Target, the CI repressor from Acetobacteraceae (possibly a single domain of it): MEPSELRKRVGGCKKLAEGIGLRSHSAVLKWKRIPDKHIVAIESAFGIPREELRPDLYERKSEAA

Starting design, an 81-residue minibinder: SNEEKLLVKKLKKRLRRIKKQLKRKIKRMRAAAGGNLSPDEAREIEELEEDISVTEFMIKGGKDIEDLAELVSFLQERVNN

The predicted pose of the binder on its target:
């Protein structure tokens, strides 16, 4: 998920930052990728699965592999 | 569209003005503290410096009107307080 999509989905950079406890609400606008360290907080605050946020980190691989 | 590009330029012009206001606010805070910043004052200055960094980032490469408008609104409120 792109950071801009995340911001639109949660209702803006202010709501995103408040939901995960960031003091600098504007800092999320510099994200090129949703930071690993915030994934758990974002999932907890907004109910968006970590696999959707960072599929490159949490994409379920086939068990047969 | 040309209308979107003009709005982006207008929003960036406001961001440049807000950046100057943020820098002036930091200078006034440091001057008022006389070299003895409290922990709360130091933290607020760090937040203002991050806001300036984001403003520079968005002036350079920002193109999303909703992002630019949200930043302008947030920082204008910050400068006014």
């Amino acid at each position: 998920m792109e950071p801009s999509e995340l911001r639109k989905r949660v209702g803006g950079c202010k709501k995103l930052a408040e939901g995960i406890g960031l003091r600098s609400h504007s800092a999320v606008l510099k994200w090129k990728r949703i930071p690993d360290k915030h994934i758990v907080a974002i999932e907890s605050a907004f109910g968006i699965p970590r696999e959707e946020l960072r599929p490159d980190l949490y994409e379920r691989k086939s068990e047969a592999a | 569209s040309n209308e979107e590009k003009l709005l982006v330029k207008k929003l960036k012009k406001r961001l440049r003005r807000i950046k100057k206001q943020l820098k002036r606010k930091i200078k006034r805070m440091r001057a008022a503290a006389g070299g003895n910043l409290s922990p709360d004052e130091a933290r607020e200055i760090e937040e203002l410096e991050e806001d300036i960094s984001v403003t520079e980032f968005m002036i350079k490469g920002g193109k999303d009107i909703e992002d630019l408008a949200e930043l302008v609104s947030f920082l204008q409120e910050r400068v006014n307080n």

The site on the target comprises Arg7, Cys13, Ser26, Ala27, Leu29 and Lys30 in helices, and Gly12, Arg23, Ser24 and His25 in loops. Every structure and binding outcome here is computed, and none is measured.

Each candidate is made by mutating the template, the best binder so far, and is compared with it. The first template is the starting design, which the model cannot place on the target with confidence.

## Candidate 1

What does p.Phe74Ile do in the binder's third helix?

Prediction: The candidate is far more likely to bind, by the model. It now takes up a defined position, with Ile74 resting against target His25. Both side chains are hydrophobic, so the gain probably comes from shape, the compact isoleucine fitting where an aromatic ring does not. This becomes the template.

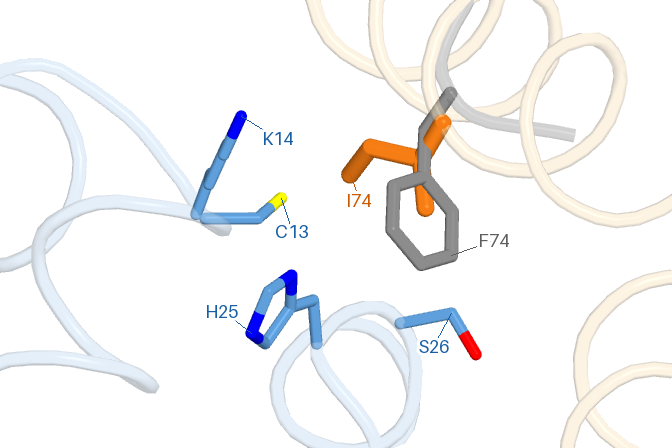
Close-up of p.Phe74Ile, with the old side chain gray, the new one orange, and target Cys13, Lys14, His25 and Ser26 blue. The close-ups each come from a single predicted structure, whose polar contacts are dashed; the text follows the consensus of the predictions, so the two can differ.

## Candidate 2

How does the third helix take p.Asp67Gln/p.Ile74Asp?

Prediction: A far weaker binder is expected, with no reliable placement. In the template, Asp67 forms a salt bridge with target Arg7 and lies against target Leu29. Glutamine removes that charge, while aspartate at 74 puts a charge where isoleucine meets target His25. Either could be responsible.

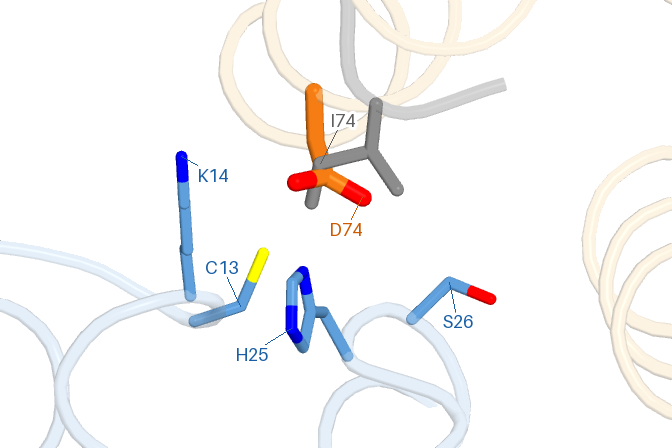
The p.Ile74Asp mutation beside target Cys13, Lys14, His25 and Ser26.

## Candidate 3

What follows from p.Glu70Asn/p.Leu75Phe, in the same helix?

Prediction: By the model, binding is far less likely, and the complex becomes uncertain. The template's Glu70 lies over target Gly12 and Cys13 and hydrogen-bonds to the backbone of target Cys13 and Lys14. Asparagine may be too short to do this. Binder Leu75 has no lasting target contact, but a ring there could also disturb the binder's own packing.

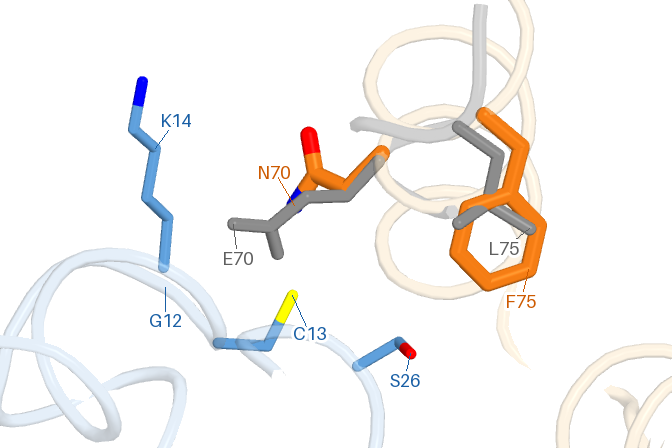
The p.Glu70Asn/p.Leu75Phe pair with target Gly12, Cys13, Lys14 and Ser26.

## Candidate 4

What about p.Glu70Gln alone?

Prediction: This candidate is about as likely to bind as the template, by the model. Gln70 keeps the packing and backbone hydrogen bond at target Cys13 but gives up the contacts with target Gly12 and Lys14. Glutamine has glutamate's length without its charge, which suggests that reach and hydrogen bonding matter more than charge here. The template keeps Glu70.

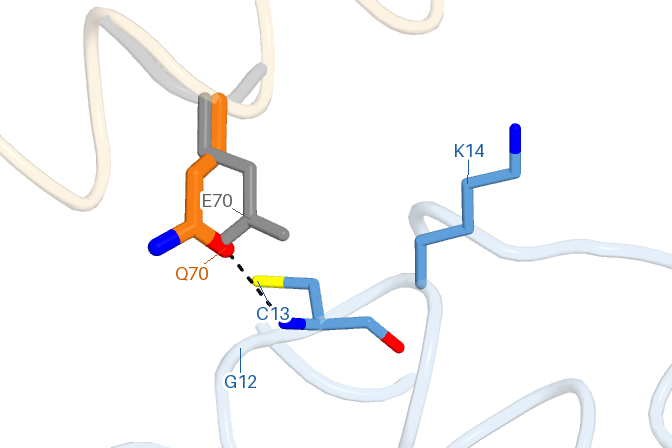
The p.Glu70Gln mutation next to target Gly12, Cys13 and Lys14.

## Candidate 5

How does p.Met58Leu/p.Glu70Pro fare, spanning the second and third helices?

Prediction: It is expected to be a far weaker binder, and no dependable complex emerges. The template's Met58 touches target Leu29, and its Glu70 holds the target backbone. Proline has no side-chain hydrogen-bonding group and tends to break helices, making it the likelier cause, though the two mutations are not separated.

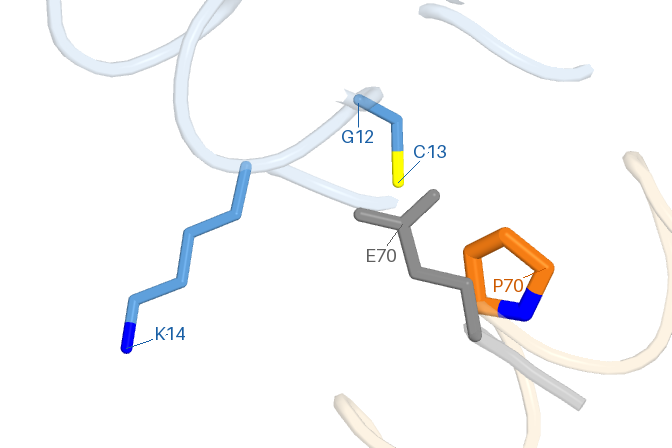
The p.Glu70Pro mutation with target Gly12, Cys13 and Lys14.

## Candidate 6

What is the effect of p.Ile65Val in the third helix?

Prediction: Expected binding is essentially unchanged. Neither side chain keeps up a contact with the target, so trimming one carbon plausibly leaves the interface alone. The mutation is not carried forward.

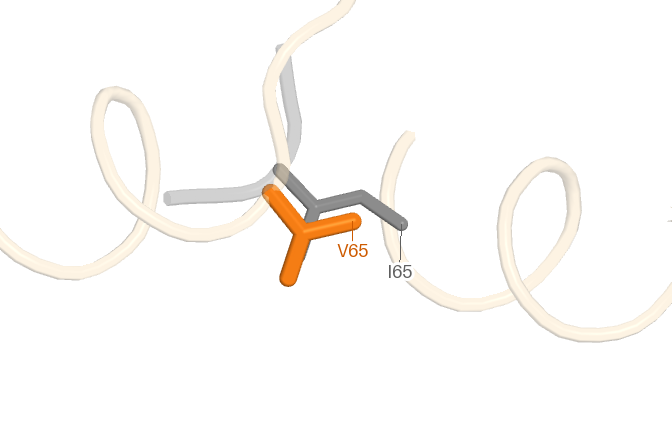
The p.Ile65Val mutation, with no target residue near enough to draw.

## Candidate 7

What happens with p.Arg43Trp/p.Ser53Gln/p.Asp67Tyr?

Prediction: The model finds this candidate far less likely to bind and cannot settle its position. In the template's second helix, Arg43 lies against target Arg23 and Ser53 hydrogen-bonds to target Lys30, while in the third, Asp67 pairs with target Arg7. Bulkier replacements may crowd these spots, and tyrosine cannot form the salt bridge. As in candidate 2, the loss of Asp67 is only one suspect.

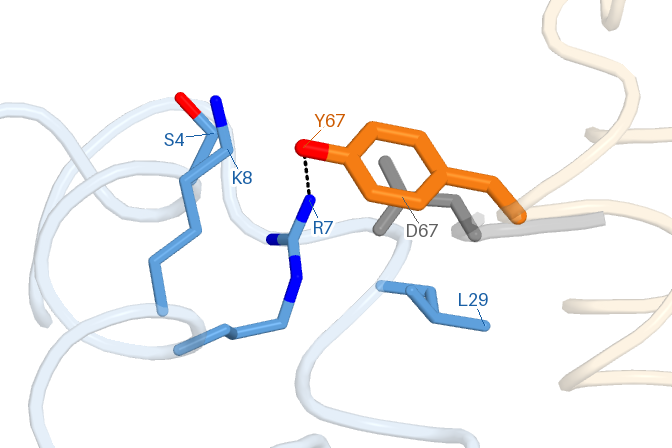
The p.Asp67Tyr mutation among target Ser4, Arg7, Lys8 and Leu29.

## Candidate 8

How does the second helix respond to p.Arg43Ala/p.Glu47Asp/p.Met58Leu?

Prediction: The result is expected to be a weaker binder. Ala43 hardly reaches target Arg23, although Asp47 keeps the salt bridge to it and Leu58 still meets target Leu29. Elsewhere, binder Val54 loses target Leu29, and binder Glu70 loses its bond to the target Lys14 backbone. New salt bridges, from binder Glu50 and Glu66 to target Lys30 and Lys8 respectively, apparently fail to offset the thinner packing.

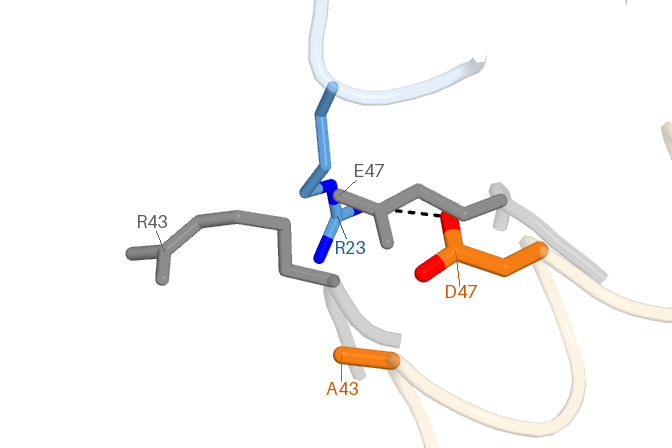
The p.Arg43Ala/p.Glu47Asp mutations around target Arg23.

## Candidate 9

Where does p.Glu70Phe leave the design?

Prediction: It is far less likely to bind, by the model, and has no convincing placement. Phenylalanine's ring cannot make glutamate's hydrogen bonds to the backbone of target Cys13 and Lys14. Since neutral glutamine is tolerated, the likely trouble is added bulk or lost polarity, not lost charge.

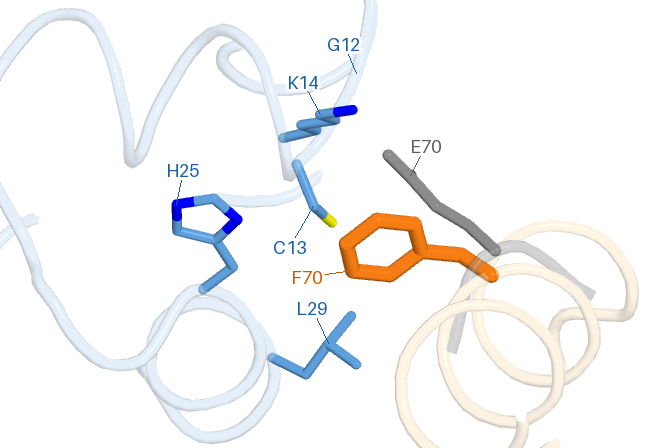
The p.Glu70Phe mutation with target Gly12, Cys13, Lys14, His25 and Leu29.

## Candidate 10

What does p.Glu47Asp do by itself?

Prediction: The binder is expected to be about as strong as before. The shorter acid still lies against target Arg23 and pairs with its charge, and binder Glu50 gains a salt bridge to target Lys30. Candidate 8's decline therefore probably involves its mutations at 43 or 58. The template is unchanged.

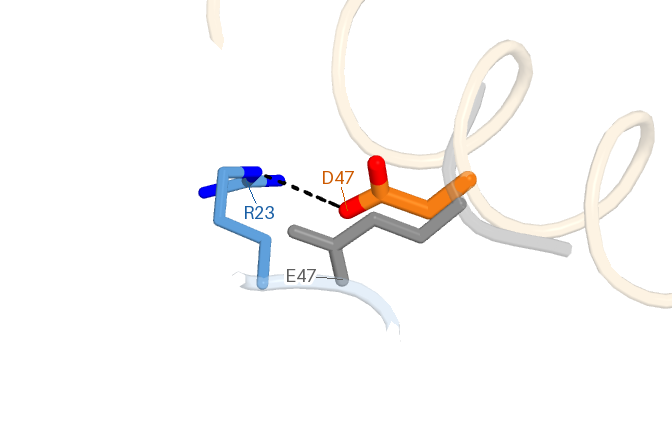
The p.Glu47Asp mutation beside target Arg23.

## Candidate 11

What comes of p.Glu50Leu in the second helix?

Prediction: By the model, the chance of binding stays about level. Leucine rests on target Ala27 just as glutamate does, suggesting that this contact needs only a stretch of carbon chain. Glu50 stays in the template.

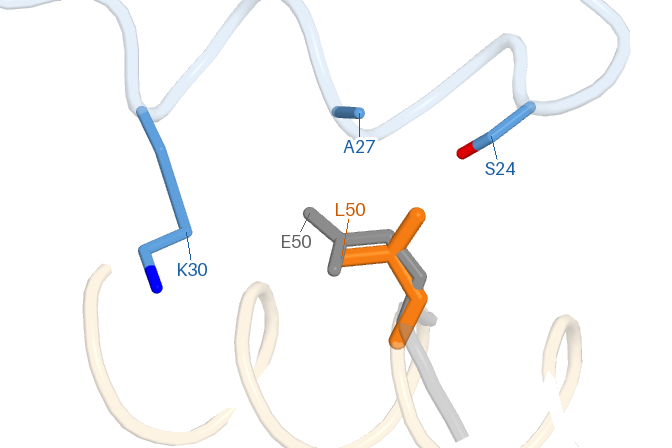
The p.Glu50Leu mutation near target Ser24, Ala27 and Lys30.

## Candidate 12

How does the charge reversal p.Arg43Asp turn out?

Prediction: A weaker binder is expected. Binder Arg43 lies against target Arg23 despite their like charges, and Asp43 replaces that packing with a salt bridge. Binder Glu50 also gains a salt bridge to target Lys30, and binder Asp51 a hydrogen bond to target Ser24. These gains do not explain the decline. Perhaps the long side chain's packing matters more, or aspartate suits the helix less well.

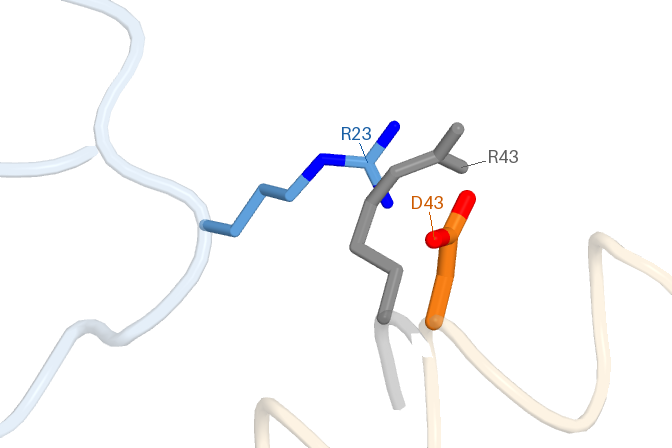
The p.Arg43Asp mutation with target Arg23.

## Candidate 13

What does p.Glu47Asp/p.Glu66Ser/p.Leu75Ala bring?

Prediction: This candidate is more likely to bind, by the model. Asp47 keeps the salt bridge to target Arg23 but no longer packs against it. In the third helix, Ser66 drops a glancing contact with target Lys8, and position 75 still has no lasting target contact. Binder Ile74 now reaches target Ser26 as well, so the smaller residues may let this helix sit more snugly, though no single mutation can take the credit. All three enter the template.

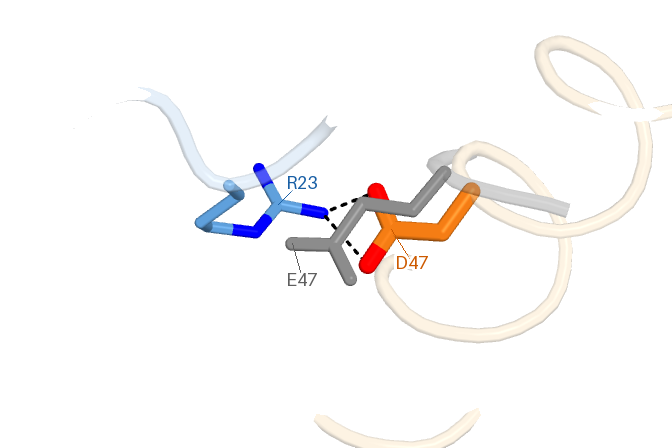
The p.Glu47Asp mutation alongside target Arg23.

## Candidate 14

What results from p.Arg43Trp/p.Val54Ser/p.Met58Trp along the second helix?

Prediction: The binder is expected to be far weaker, with no trustworthy position on the target. The template's Val54 nestles among target Ser26, Leu29 and Lys30, and a small polar serine would probably fill that space poorly. The tryptophans may also be too bulky where binder Arg43 meets target Arg23 and binder Met58 meets target Leu29.

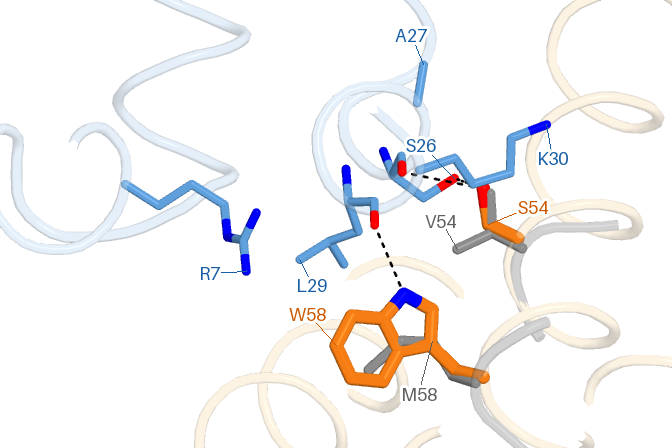
The p.Val54Ser/p.Met58Trp mutations with target Arg7, Ser26, Ala27, Leu29 and Lys30.

## Candidate 15

How does p.Leu7Glu/p.Arg43Ala/p.Met58Leu compare?

Prediction: Binding is less likely, by the model. Position 7, in the binder's first helix, has no stable target contact before or after. Ala43 and Leu58 only graze target Arg23 and Leu29, where the old side chains pack. Binder Glu70 loses its bond to the target Lys14 backbone, while binder Glu50 gains a salt bridge to target Lys30. Candidate 8 shares the mutations at 43 and 58, suggesting that at least one is costly.

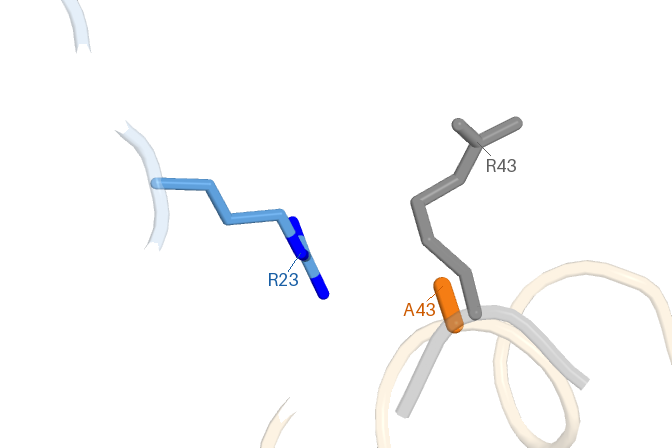
The p.Arg43Ala mutation near target Arg23.

## Candidate 16

What is the outcome of p.Asp51Tyr/p.Glu70Met?

Prediction: The model makes this candidate far less likely to bind and leaves its placement unresolved. The template's Asp51, in the second helix, hydrogen-bonds to target Ser26, where tyrosine may not fit. Methionine has the length for position 70 but lacks a strongly polar tip for the target backbone. Either change, or both, could account for the drop.

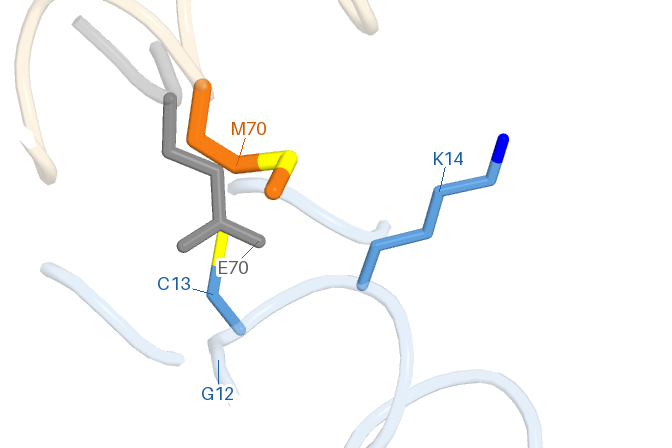
The p.Glu70Met mutation beside target Gly12, Cys13 and Lys14.

## Candidate 17

How does p.Glu70Gln/p.Arg78Ala play out in the third helix?

Prediction: It is expected to be a stronger binder. Gln70 again keeps only the packing and backbone hydrogen bond at target Cys13. Ala78 gives up arginine's faint contact with target Arg23 and Ser24, and binder Glu50 gains a salt bridge to target Lys30. Because p.Glu70Gln alone makes little difference on an earlier template, removing a positive charge near target Arg23 may be what helps, but that is not tested separately. Both mutations join the template.

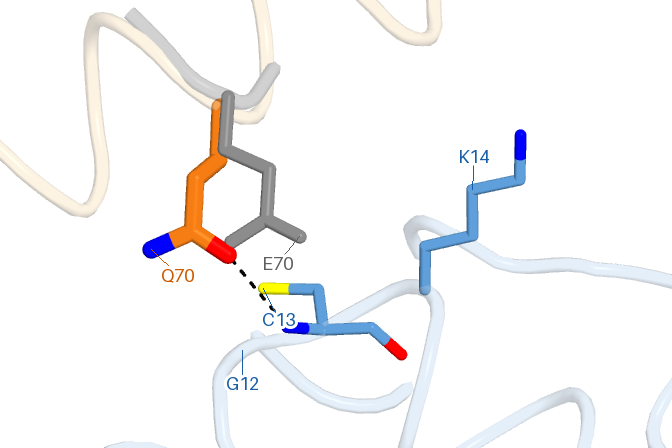
The p.Glu70Gln mutation with target Gly12, Cys13 and Lys14.

## Candidate 18

What does p.Ser53Thr/p.Phe57Glu/p.Gln70Ser do?

Prediction: A far weaker binder is expected. In the second helix, Thr53 loses the hydrogen bond to target Lys30, and Glu57 only brushes that lysine, forming no salt bridge to replace phenylalanine's packing. Ser70 scarcely reaches target Cys13. Binder Glu50 also leaves target Ala27, though binder Asp47 regains packing on target Arg23. Loosening several contacts at once probably explains the result.

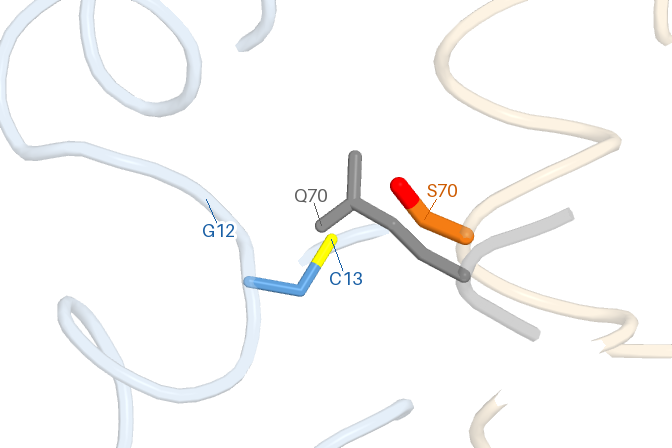
The p.Gln70Ser mutation next to target Gly12 and Cys13.

## The best design

Candidate 17 is the best overall: SNEEKLLVKKLKKRLRRIKKQLKRKIKRMRAAAGGNLSPDEAREIEDLEEDISVTEFMIKGGKDISDLAQLVSIAQEAVNN

It carries p.Glu47Asp/p.Glu66Ser/p.Glu70Gln/p.Phe74Ile/p.Leu75Ala/p.Arg78Ala. By the model, it is far more likely to bind than the starting design, and its interface is predicted with confidence.

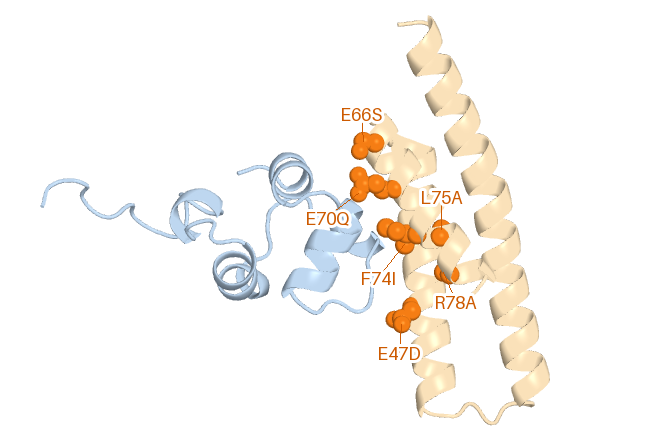
The whole final complex, with the target pale blue, the binder pale orange, and side chains that differ from the start as orange spheres.

## What does this target want from a binder?

The predictions favor a hydrophobic center spread over two helices. Binder Ile74 sits against target His25 and Ser26, the clearest single gain. Binder Val54 and Leu71 cover target Leu29, and binder Phe57 lies on target Lys30.

Around that center, they favor glutamine or glutamate at binder position 70, long and polar enough to bond to the target Cys13 backbone, and accept either acid at 47, facing target Arg23. The best design also pairs binder Asp67, Asp51 and Ser53 with target Arg7, Ser26 and Lys30 respectively, although these positions are only mutated alongside others. Arginine is preferred to aspartate at binder position 43, despite the like charge opposite.

The predictions disfavor phenylalanine at 70 or 74. With less certainty, they also disfavor a charge at 74, short side chains, methionine or proline at 70, serine at 54, and new large rings at 43, 51, 58 or 67. An added salt bridge is a poor guide by itself: the one from binder Glu50 to target Lys30 appears in candidates predicted to be stronger, weaker and unchanged.